# Designing a minibinder for an anti-sigma factor antagonist

A largely helical site that mixes nonpolar side chains with hydroxyl groups and arginines poses a chemical problem: a binder must cover the greasy parts without depriving polar groups of partners. Our target, an anti-sigma factor antagonist from Saprospira, presents such a site to a 94-residue minibinder.

Target sequence: MTFQLEQQDEICILELDDLWNPEENQSIIQEVERLIAQGQRLFLIDLGQMQFMNSSGLAFLISILTRARSAGGELALCRISPKIEQLLLMTRLRSTFEVADSREEALNILQALTKN

Starting binder: MSPEERYNRYVIREIRRLIRELKRATDPAERKRVIRRYEPRLRRLLRGLPNLLDEIKRAADVLFDQYDKFDNEDAFEIFLAFFEVVLAFLEQQQ

Co-folded model of the target and the binder:
Amino acid sequence: MTFQLEQQDEICILELDDLWNPEENQSIIQEVERLIAQGQRLFLIDLGQMQFMNSSGLAFLISILTRARSAGGELALCRISPKIEQLLLMTRLRSTFEVADSREEALNILQALTKN
Amino acid sequence: MSPEERYNRYVIREIRRLIRELKRATDPAERKRVIRRYEPRLRRLLRGLPNLLDEIKRAADVLFDQYDKFDNEDAFEIFLAFFEVVLAFLEQQQ
């Protein structure tokens, strides 16, 4: 088990760790699609238990981001490692994501979007 | 197969070819020639992808605009890593 789903207010939180693998990507994406069909719009991915990520991992983050924004919502990342931040910069994707230093900060960013 | 799926597969095939040719290229001049050969087609193909974020399409355009200015290994690594991410994203859509 390499991810955990929980909900806080109107935000779906995904926590990933170093045991996460590409075979789980499609399963998680399908669950995200199901949640969006039920009205979920705001997603947080907590990467505090993950030290490294490859291009397949970034593609997964883009897949979630794309779906969230298409639904009128947003994806925020939190607690990214220096190596993951460097990968985002190296691929010119850092500015594409909302990134926060803590889960609380990320939740605040996303909660500001719910306004009502 | 839907027209959207057929288009997506075509773009995947073109990006795979680009990556393969870049990895086979032996020097920076050859890498630049490969990129220039693919540039007009890939710009058009990426713009035609409805599910790719506009921010990512614009990043691709910046990389194509600026590749000739980066005559070093870092510029190659950035270009290659970016298109590997785009390829993985498109492959996950099927």

Every structure and binding outcome here comes from prediction, and none from measurement. Each design makes one substitution in the binder and is compared with the working design, the best one so far.

## Design 1: F89->D

Problem: Is F89->D predicted to improve on the working design?

Solution: No, it is a large step backward. F89, in the binder's fourth helix, rests against the target's A59, I62 and S63, and with aspartate no reliable complex is modelled. A short, charged side chain probably cannot replace a ring on this partly nonpolar surface.

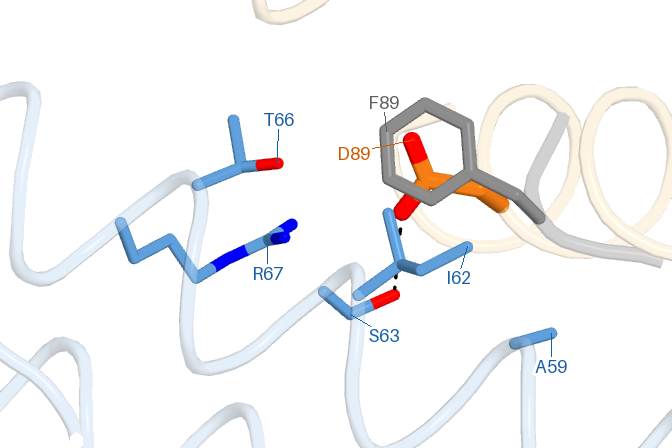
F89->D near target A59, I62 and S63, with the old side chain gray, the new one orange and target residues blue. Here and below, any dashes link polar atoms that lie close in one sampled model; only those that persist from model to model count as bonds in the text.

## Design 2: N51->K

Problem: Does N51->K have better predicted binding than the working design?

Solution: No, the two are on a par. Asparagine and lysine both merely graze the target's T66 from a binder loop, so the added charge seems to matter little. N51 stays.

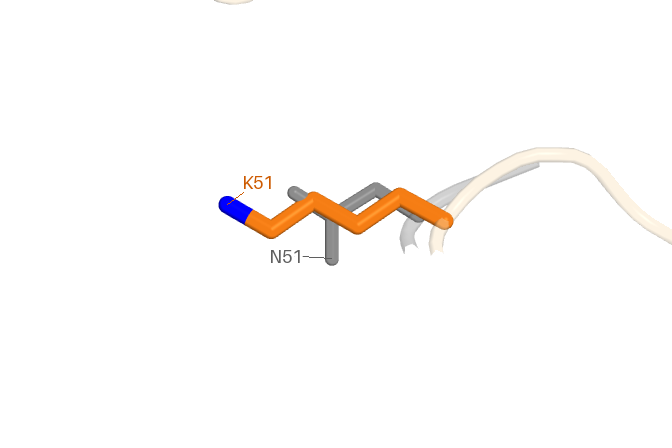
N51->K, with no target residue close enough to be drawn.

## Design 3: Q92->K

Problem: Would Q92->K be expected to disrupt binding?

Solution: Yes, severely. Q92, in the binder's fourth helix, lies against target A59 and hydrogen-bonds to target S63 and the S56 backbone. The lysine variant has no trustworthy placement. Lysine cannot accept hydrogen bonds, and its positive charge may be unwelcome near the target's R67.

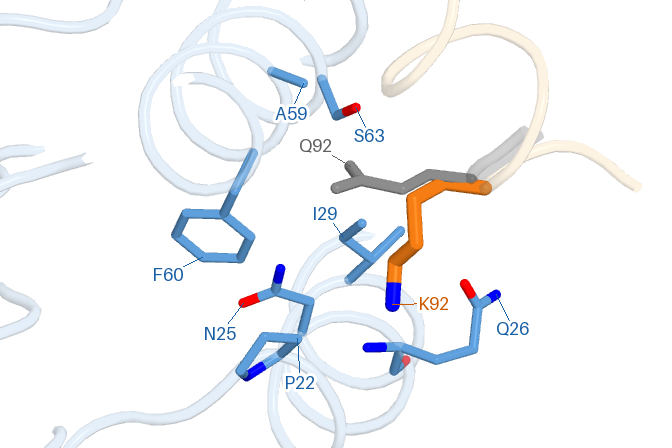
Q92->K laid onto the earlier design's pose, near target Q26, I29, A59 and S63.

## Design 4: E55->H

Problem: How would you characterise the predicted outcome of E55->H?

Solution: Binding is impaired. E55, in the binder's third helix, forms a salt bridge with the target's R69, while the histidine variant cannot be placed with confidence. Histidine lacks the negative charge for that pairing, which likely explains the loss.

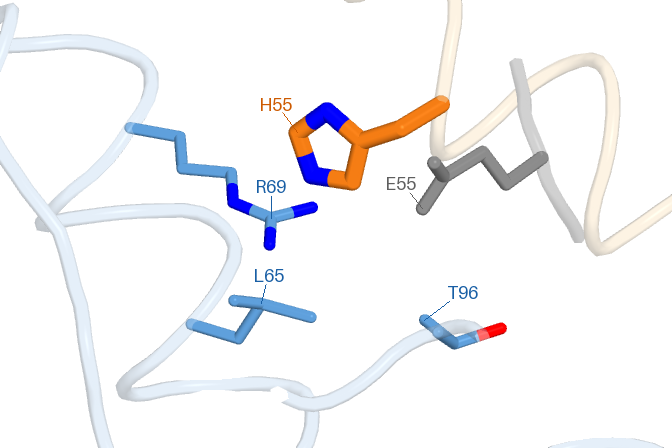
E55->H near target L65, R69 and T96.

## Design 5: L53->R

Problem: What is the computed binding outcome of L53->R?

Solution: A large reduction. From a binder loop, L53 makes a leucine-to-leucine contact with target L65. Arginine leaves the binding arrangement uncertain, plausibly because a long, charged side chain fits this nonpolar spot poorly.

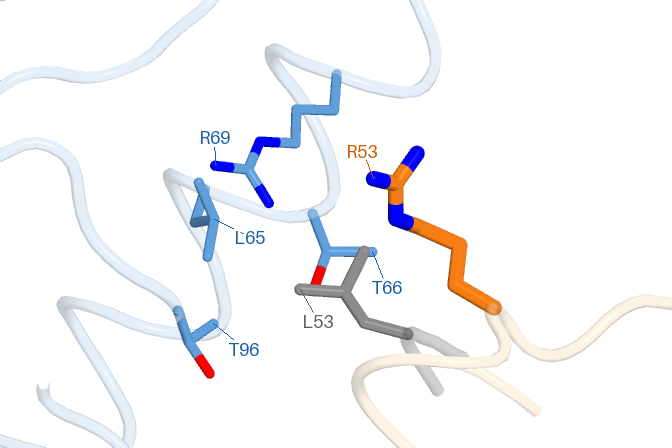
L53->R near target L65, T66 and R69.

## Design 6: L53->D

Problem: Is L53->D an improvement in predicted binding?

Solution: No, it is a major step backward. Again, no dependable complex emerges once the leucine facing target L65 is gone. Since both charges fail, the likelier cause is the loss of leucine's packing, whatever the sign of the charge.

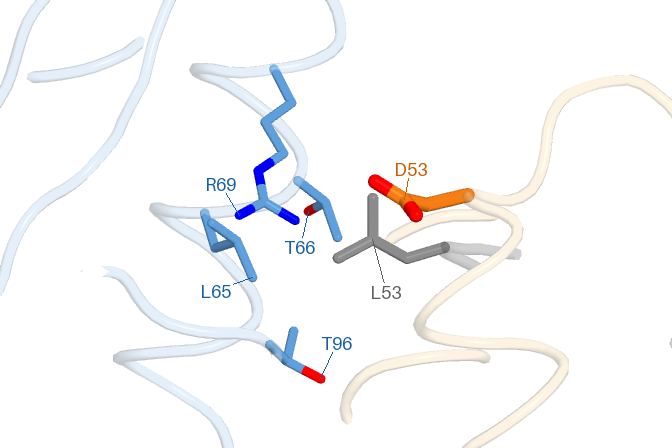
L53->D near target L65, T66 and R69.

## Design 7: L63->D

Problem: Compared with the working design, does L63->D improve modelled binding?

Solution: No, binding declines sharply. L63, in the binder's third helix, leans on R92 in a target loop, and the aspartate variant finds no convincing position. Although aspartate can pair with arginine, this position appears to need nonpolar surface against the arginine's long side chain.

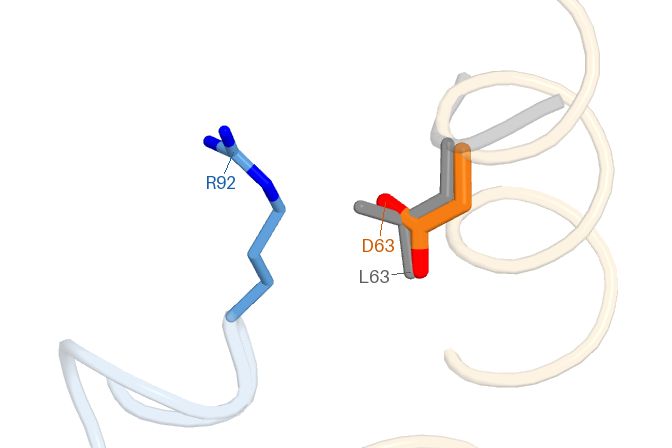
L63->D laid onto the earlier design's pose, beside target R92.

## Design 8: E84->M

Problem: Would E84->M disrupt predicted binding?

Solution: No, binding looks undisturbed. At this position in the binder's fourth helix, glutamate and methionine both only brush target S55, so a greasier side chain probably has little to cover. E84 stays.

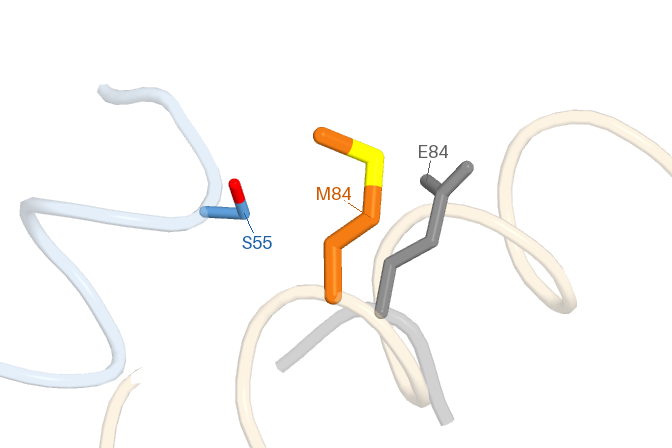
E84->M near target S55.

## Design 9: V85->L

Problem: How does V85->L affect expected binding?

Solution: It impairs binding. V85, in the binder's fourth helix, nestles against target S55 and L58, whereas leucine yields no reliable complex. Both are nonpolar, so shape is the likely issue: leucine reaches farther and branches one carbon later.

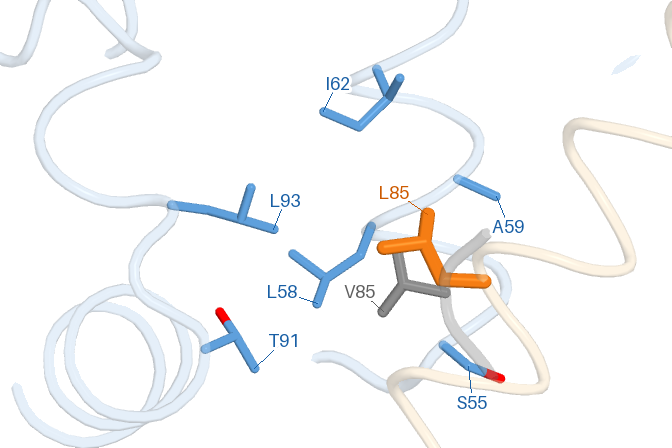
V85->L near target S55, L58, A59 and I62.

## Design 10: L63->F

Problem: What is the predicted binding outcome of L63->F?

Solution: An improvement. Where the binder's leucine contacts only target R92, phenylalanine also reaches target T91. The broad ring probably covers more of this surface, in keeping with the poor showing of aspartate. F63 joins the working design.

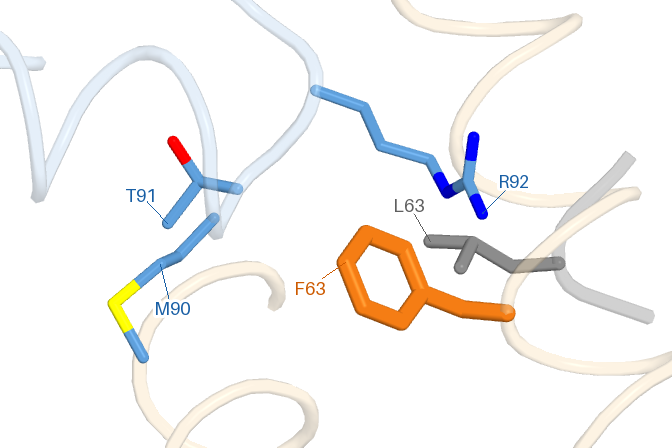
L63->F near target M90, T91 and R92.

## Design 11: A59->L

Problem: Is A59->L computed to bind better than the working design?

Solution: No, it is a large step backward. The binder's A59, in its third helix, makes only glancing contact with target T91 and R92, yet leucine leaves no credible placement. Light contact need not mean spare room, and the larger side chain may hold the proteins apart.

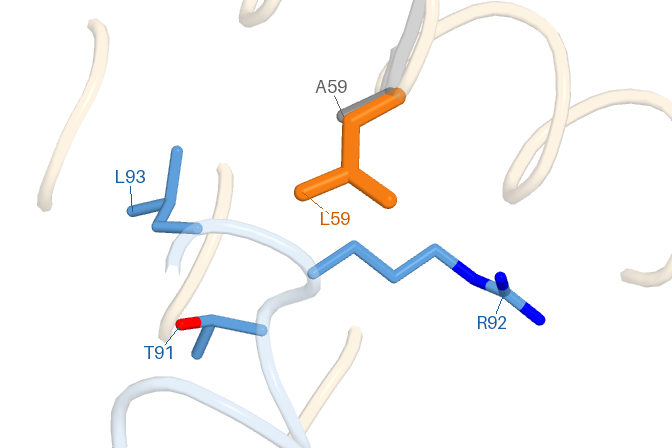
A59->L laid onto the earlier design's pose, near target T91, R92 and L93.

## Design 12: V85->T

Problem: Does V85->T bind the target better than the working design in the prediction?

Solution: Yes, binding improves. The binder's valine now lies against target S55, L58 and A59, and threonine retains the packing with the last two. Unlike leucine, it preserves valine's compact, branched shape. Its hydroxyl may suit the neighbouring serine, though this design's contacts do not establish why it gains. T85 is carried forward.

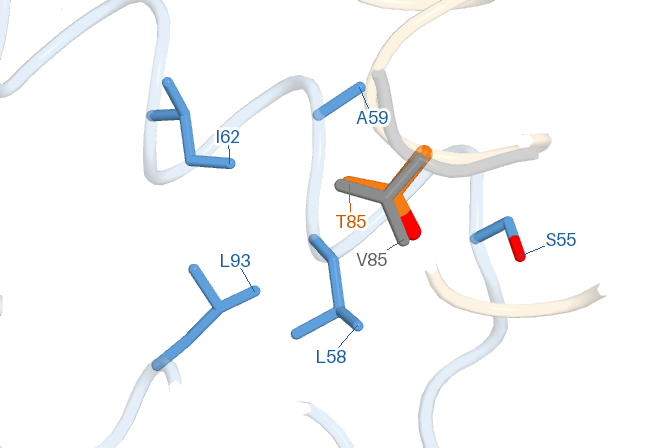
V85->T near target S55, L58 and A59.

## Design 13: V62->E

Problem: Is V62->E expected to disrupt binding?

Solution: No, it enhances binding. V62, in the binder's third helix, sits against target R92. Glutamate keeps that contact and adds a salt bridge to the same arginine, the probable source of the gain. E62 enters the working design.

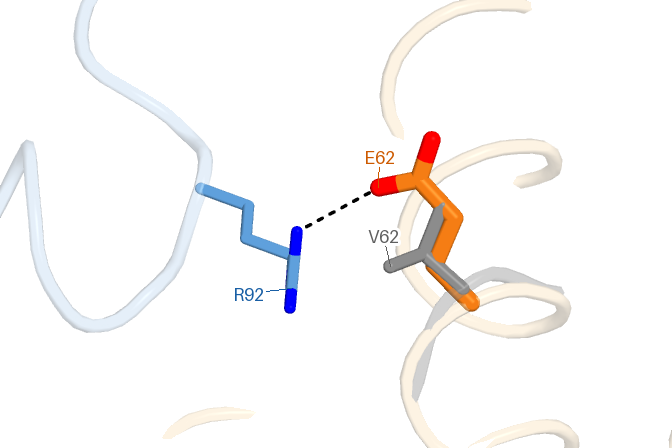
V62->E beside target R92.

## Design 14: Q92->E

Problem: How would you describe the modelled outcome of Q92->E?

Solution: Improved binding. In the working design, the binder's Q92 contacts target I29 and A59, hydrogen-bonds to target S63 and has a backbone hydrogen bond with target Q26. Glutamate gives up A59 and Q26, keeps I29 and S63, and gains a salt bridge with target R67. Alongside the lysine result, this suggests a preference for negative charge. E92 is kept.

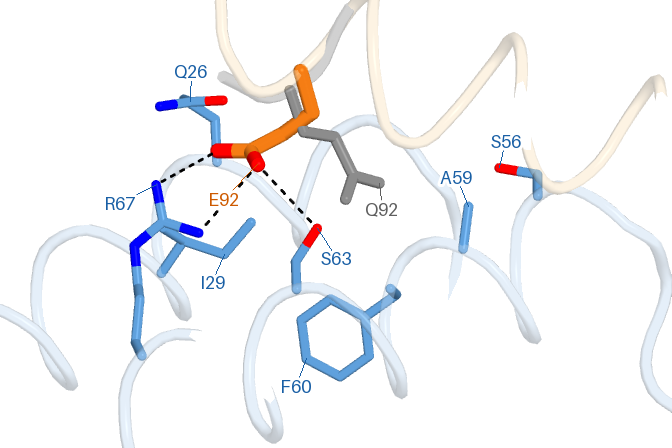
Q92->E near target Q26, I29, A59, S63 and R67.

## Design 15: Q66->D

Problem: What does Q66->D do to predicted binding?

Solution: There is no meaningful shift. Q66, in the binder's third helix, hydrogen-bonds to target R92, and aspartate forms a salt bridge instead. With the binder's E62 already paired to that arginine, a second acid may add little. Q66 stays.

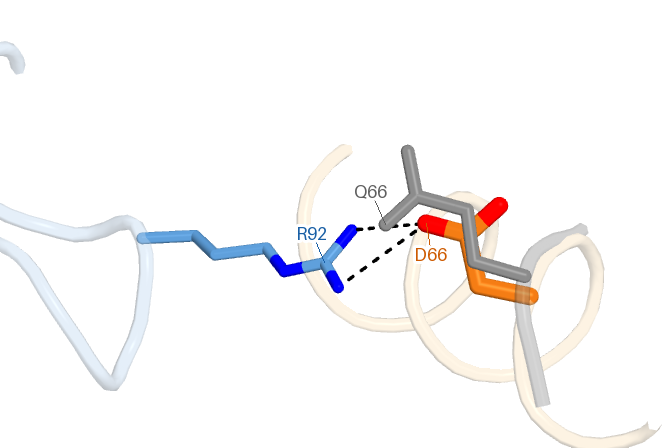
Q66->D beside target R92.

## Design 16: A59->L

Problem: Is A59->L predicted to improve on the working design now that it carries T85, E62 and E92?

Solution: No, it is again a major step backward. The binder's alanine still just skims target T91 and R92, and leucine still gives no dependable complex. The apparent crowding persists despite the substitutions elsewhere.

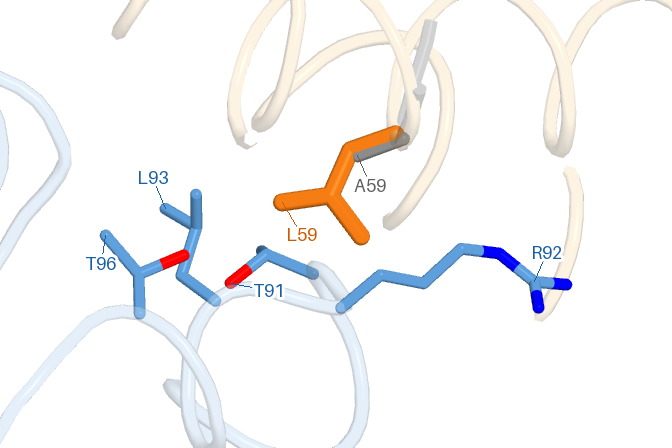
A59->L laid onto the earlier design's pose, near target T91, R92, L93 and T96.

## Design 17: L53->F

Problem: Compared with the working design, does L53->F improve computed binding?

Solution: No, binding declines steeply. Replacing the binder leucine that meets target L65 again leaves the arrangement unresolved. Phenylalanine is nonpolar yet fails as arginine and aspartate do, so leucine's particular size and shape seem to matter, at the interface or within the binder's loop.

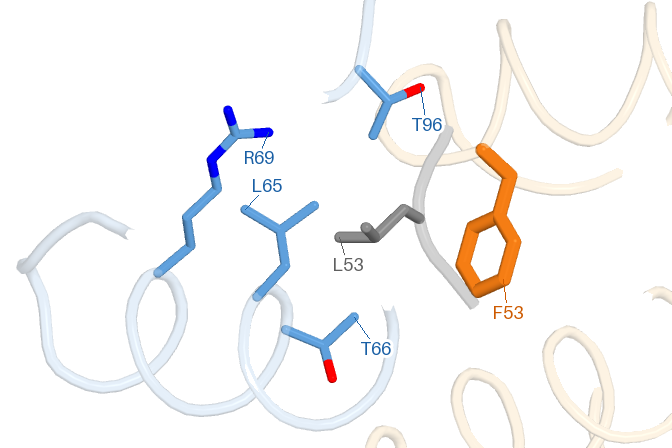
L53->F near target L65, T66 and R69.

## Design 18: F89->M

Problem: Would F89->M disrupt modelled binding?

Solution: Yes, badly. The binder's F89 now spans target I62, S63 and T66, while methionine reaches only I62. Elsewhere, binder F82 gains contact with target L93, but binder E92 loses its salt bridge to target R67. Taken with the aspartate result, this suggests that the broad ring helps seat the whole helix.

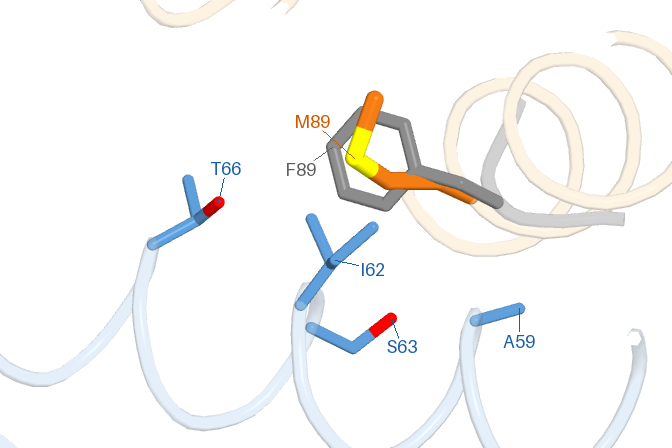
F89->M near target A59, I62, S63 and T66.

## Design 19: A59->S

Problem: How would you characterise the expected outcome of A59->S?

Solution: Binding is essentially unchanged. The binder's alanine hardly meets target T91 and R92, while serine hydrogen-bonds to the R92 backbone. Serine seems small enough to fit where leucine does not, but its new bond may only repay the cost of taking a hydroxyl out of water. Alanine stays.

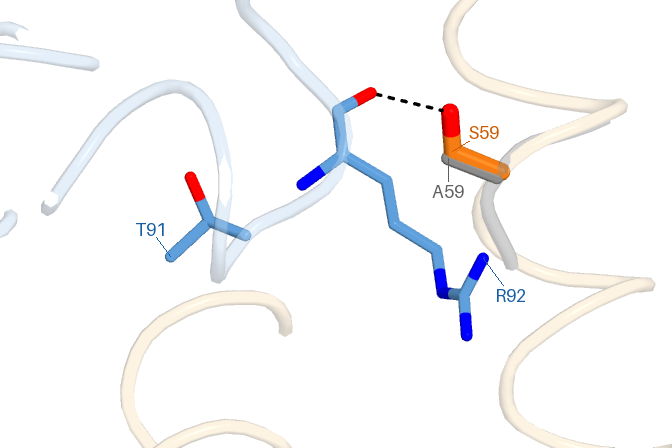
A59->S near target T91 and R92.

## The resulting binder

The best overall is design 14, which carries V62->E/L63->F/V85->T/Q92->E. It is predicted to bind far better than the starting binder, and its interface is modelled with confidence.

Final binder: MSPEERYNRYVIREIRRLIRELKRATDPAERKRVIRRYEPRLRRLLRGLPNLLDEIKRAADEFFDQYDKFDNEDAFEIFLAFFETVLAFLEEQQ

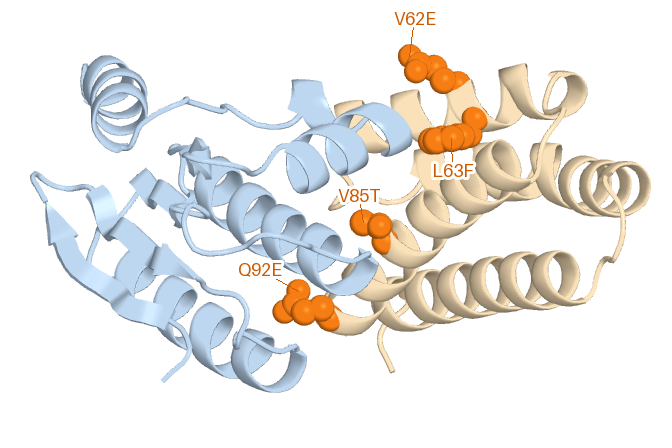
The whole final complex, with the target pale blue, the binder pale orange and side chains that differ from the start as orange spheres.

## What this target wants from a binder

The predictions favor closely fitted side chains along the target helix that runs from S55 to R69. The binder needs leucine at 53 against target L65 and a phenylalanine ring at 89 across target I62, S63 and T66. Binder position 85 prefers a compact threonine, which in the final model rests on target L58 and A59 and hydrogen-bonds to target S55. Binder I56 and I78 also pack at the interface, against target I62 and M90/T91 respectively, though neither is tested.

The predictions also favor a glutamate for each of three target arginines: binder E55 with R69, binder E92 with R67, and binder E62 with R92. The target's R92 is further met by the ring of binder F63 and a hydrogen bond from binder Q66, where aspartate offers no clear advantage.

On the binder, the modelled outcomes argue against charge at the packing positions 53, 63 and 89, lysine at 92 and histidine at 55. Nonpolar character alone is not enough, so avoid phenylalanine at 53, methionine at 89 and leucine at 59 or 85. Position 59 is best kept small, while the substitutions tried at the peripheral positions 51 and 84 make little predicted difference.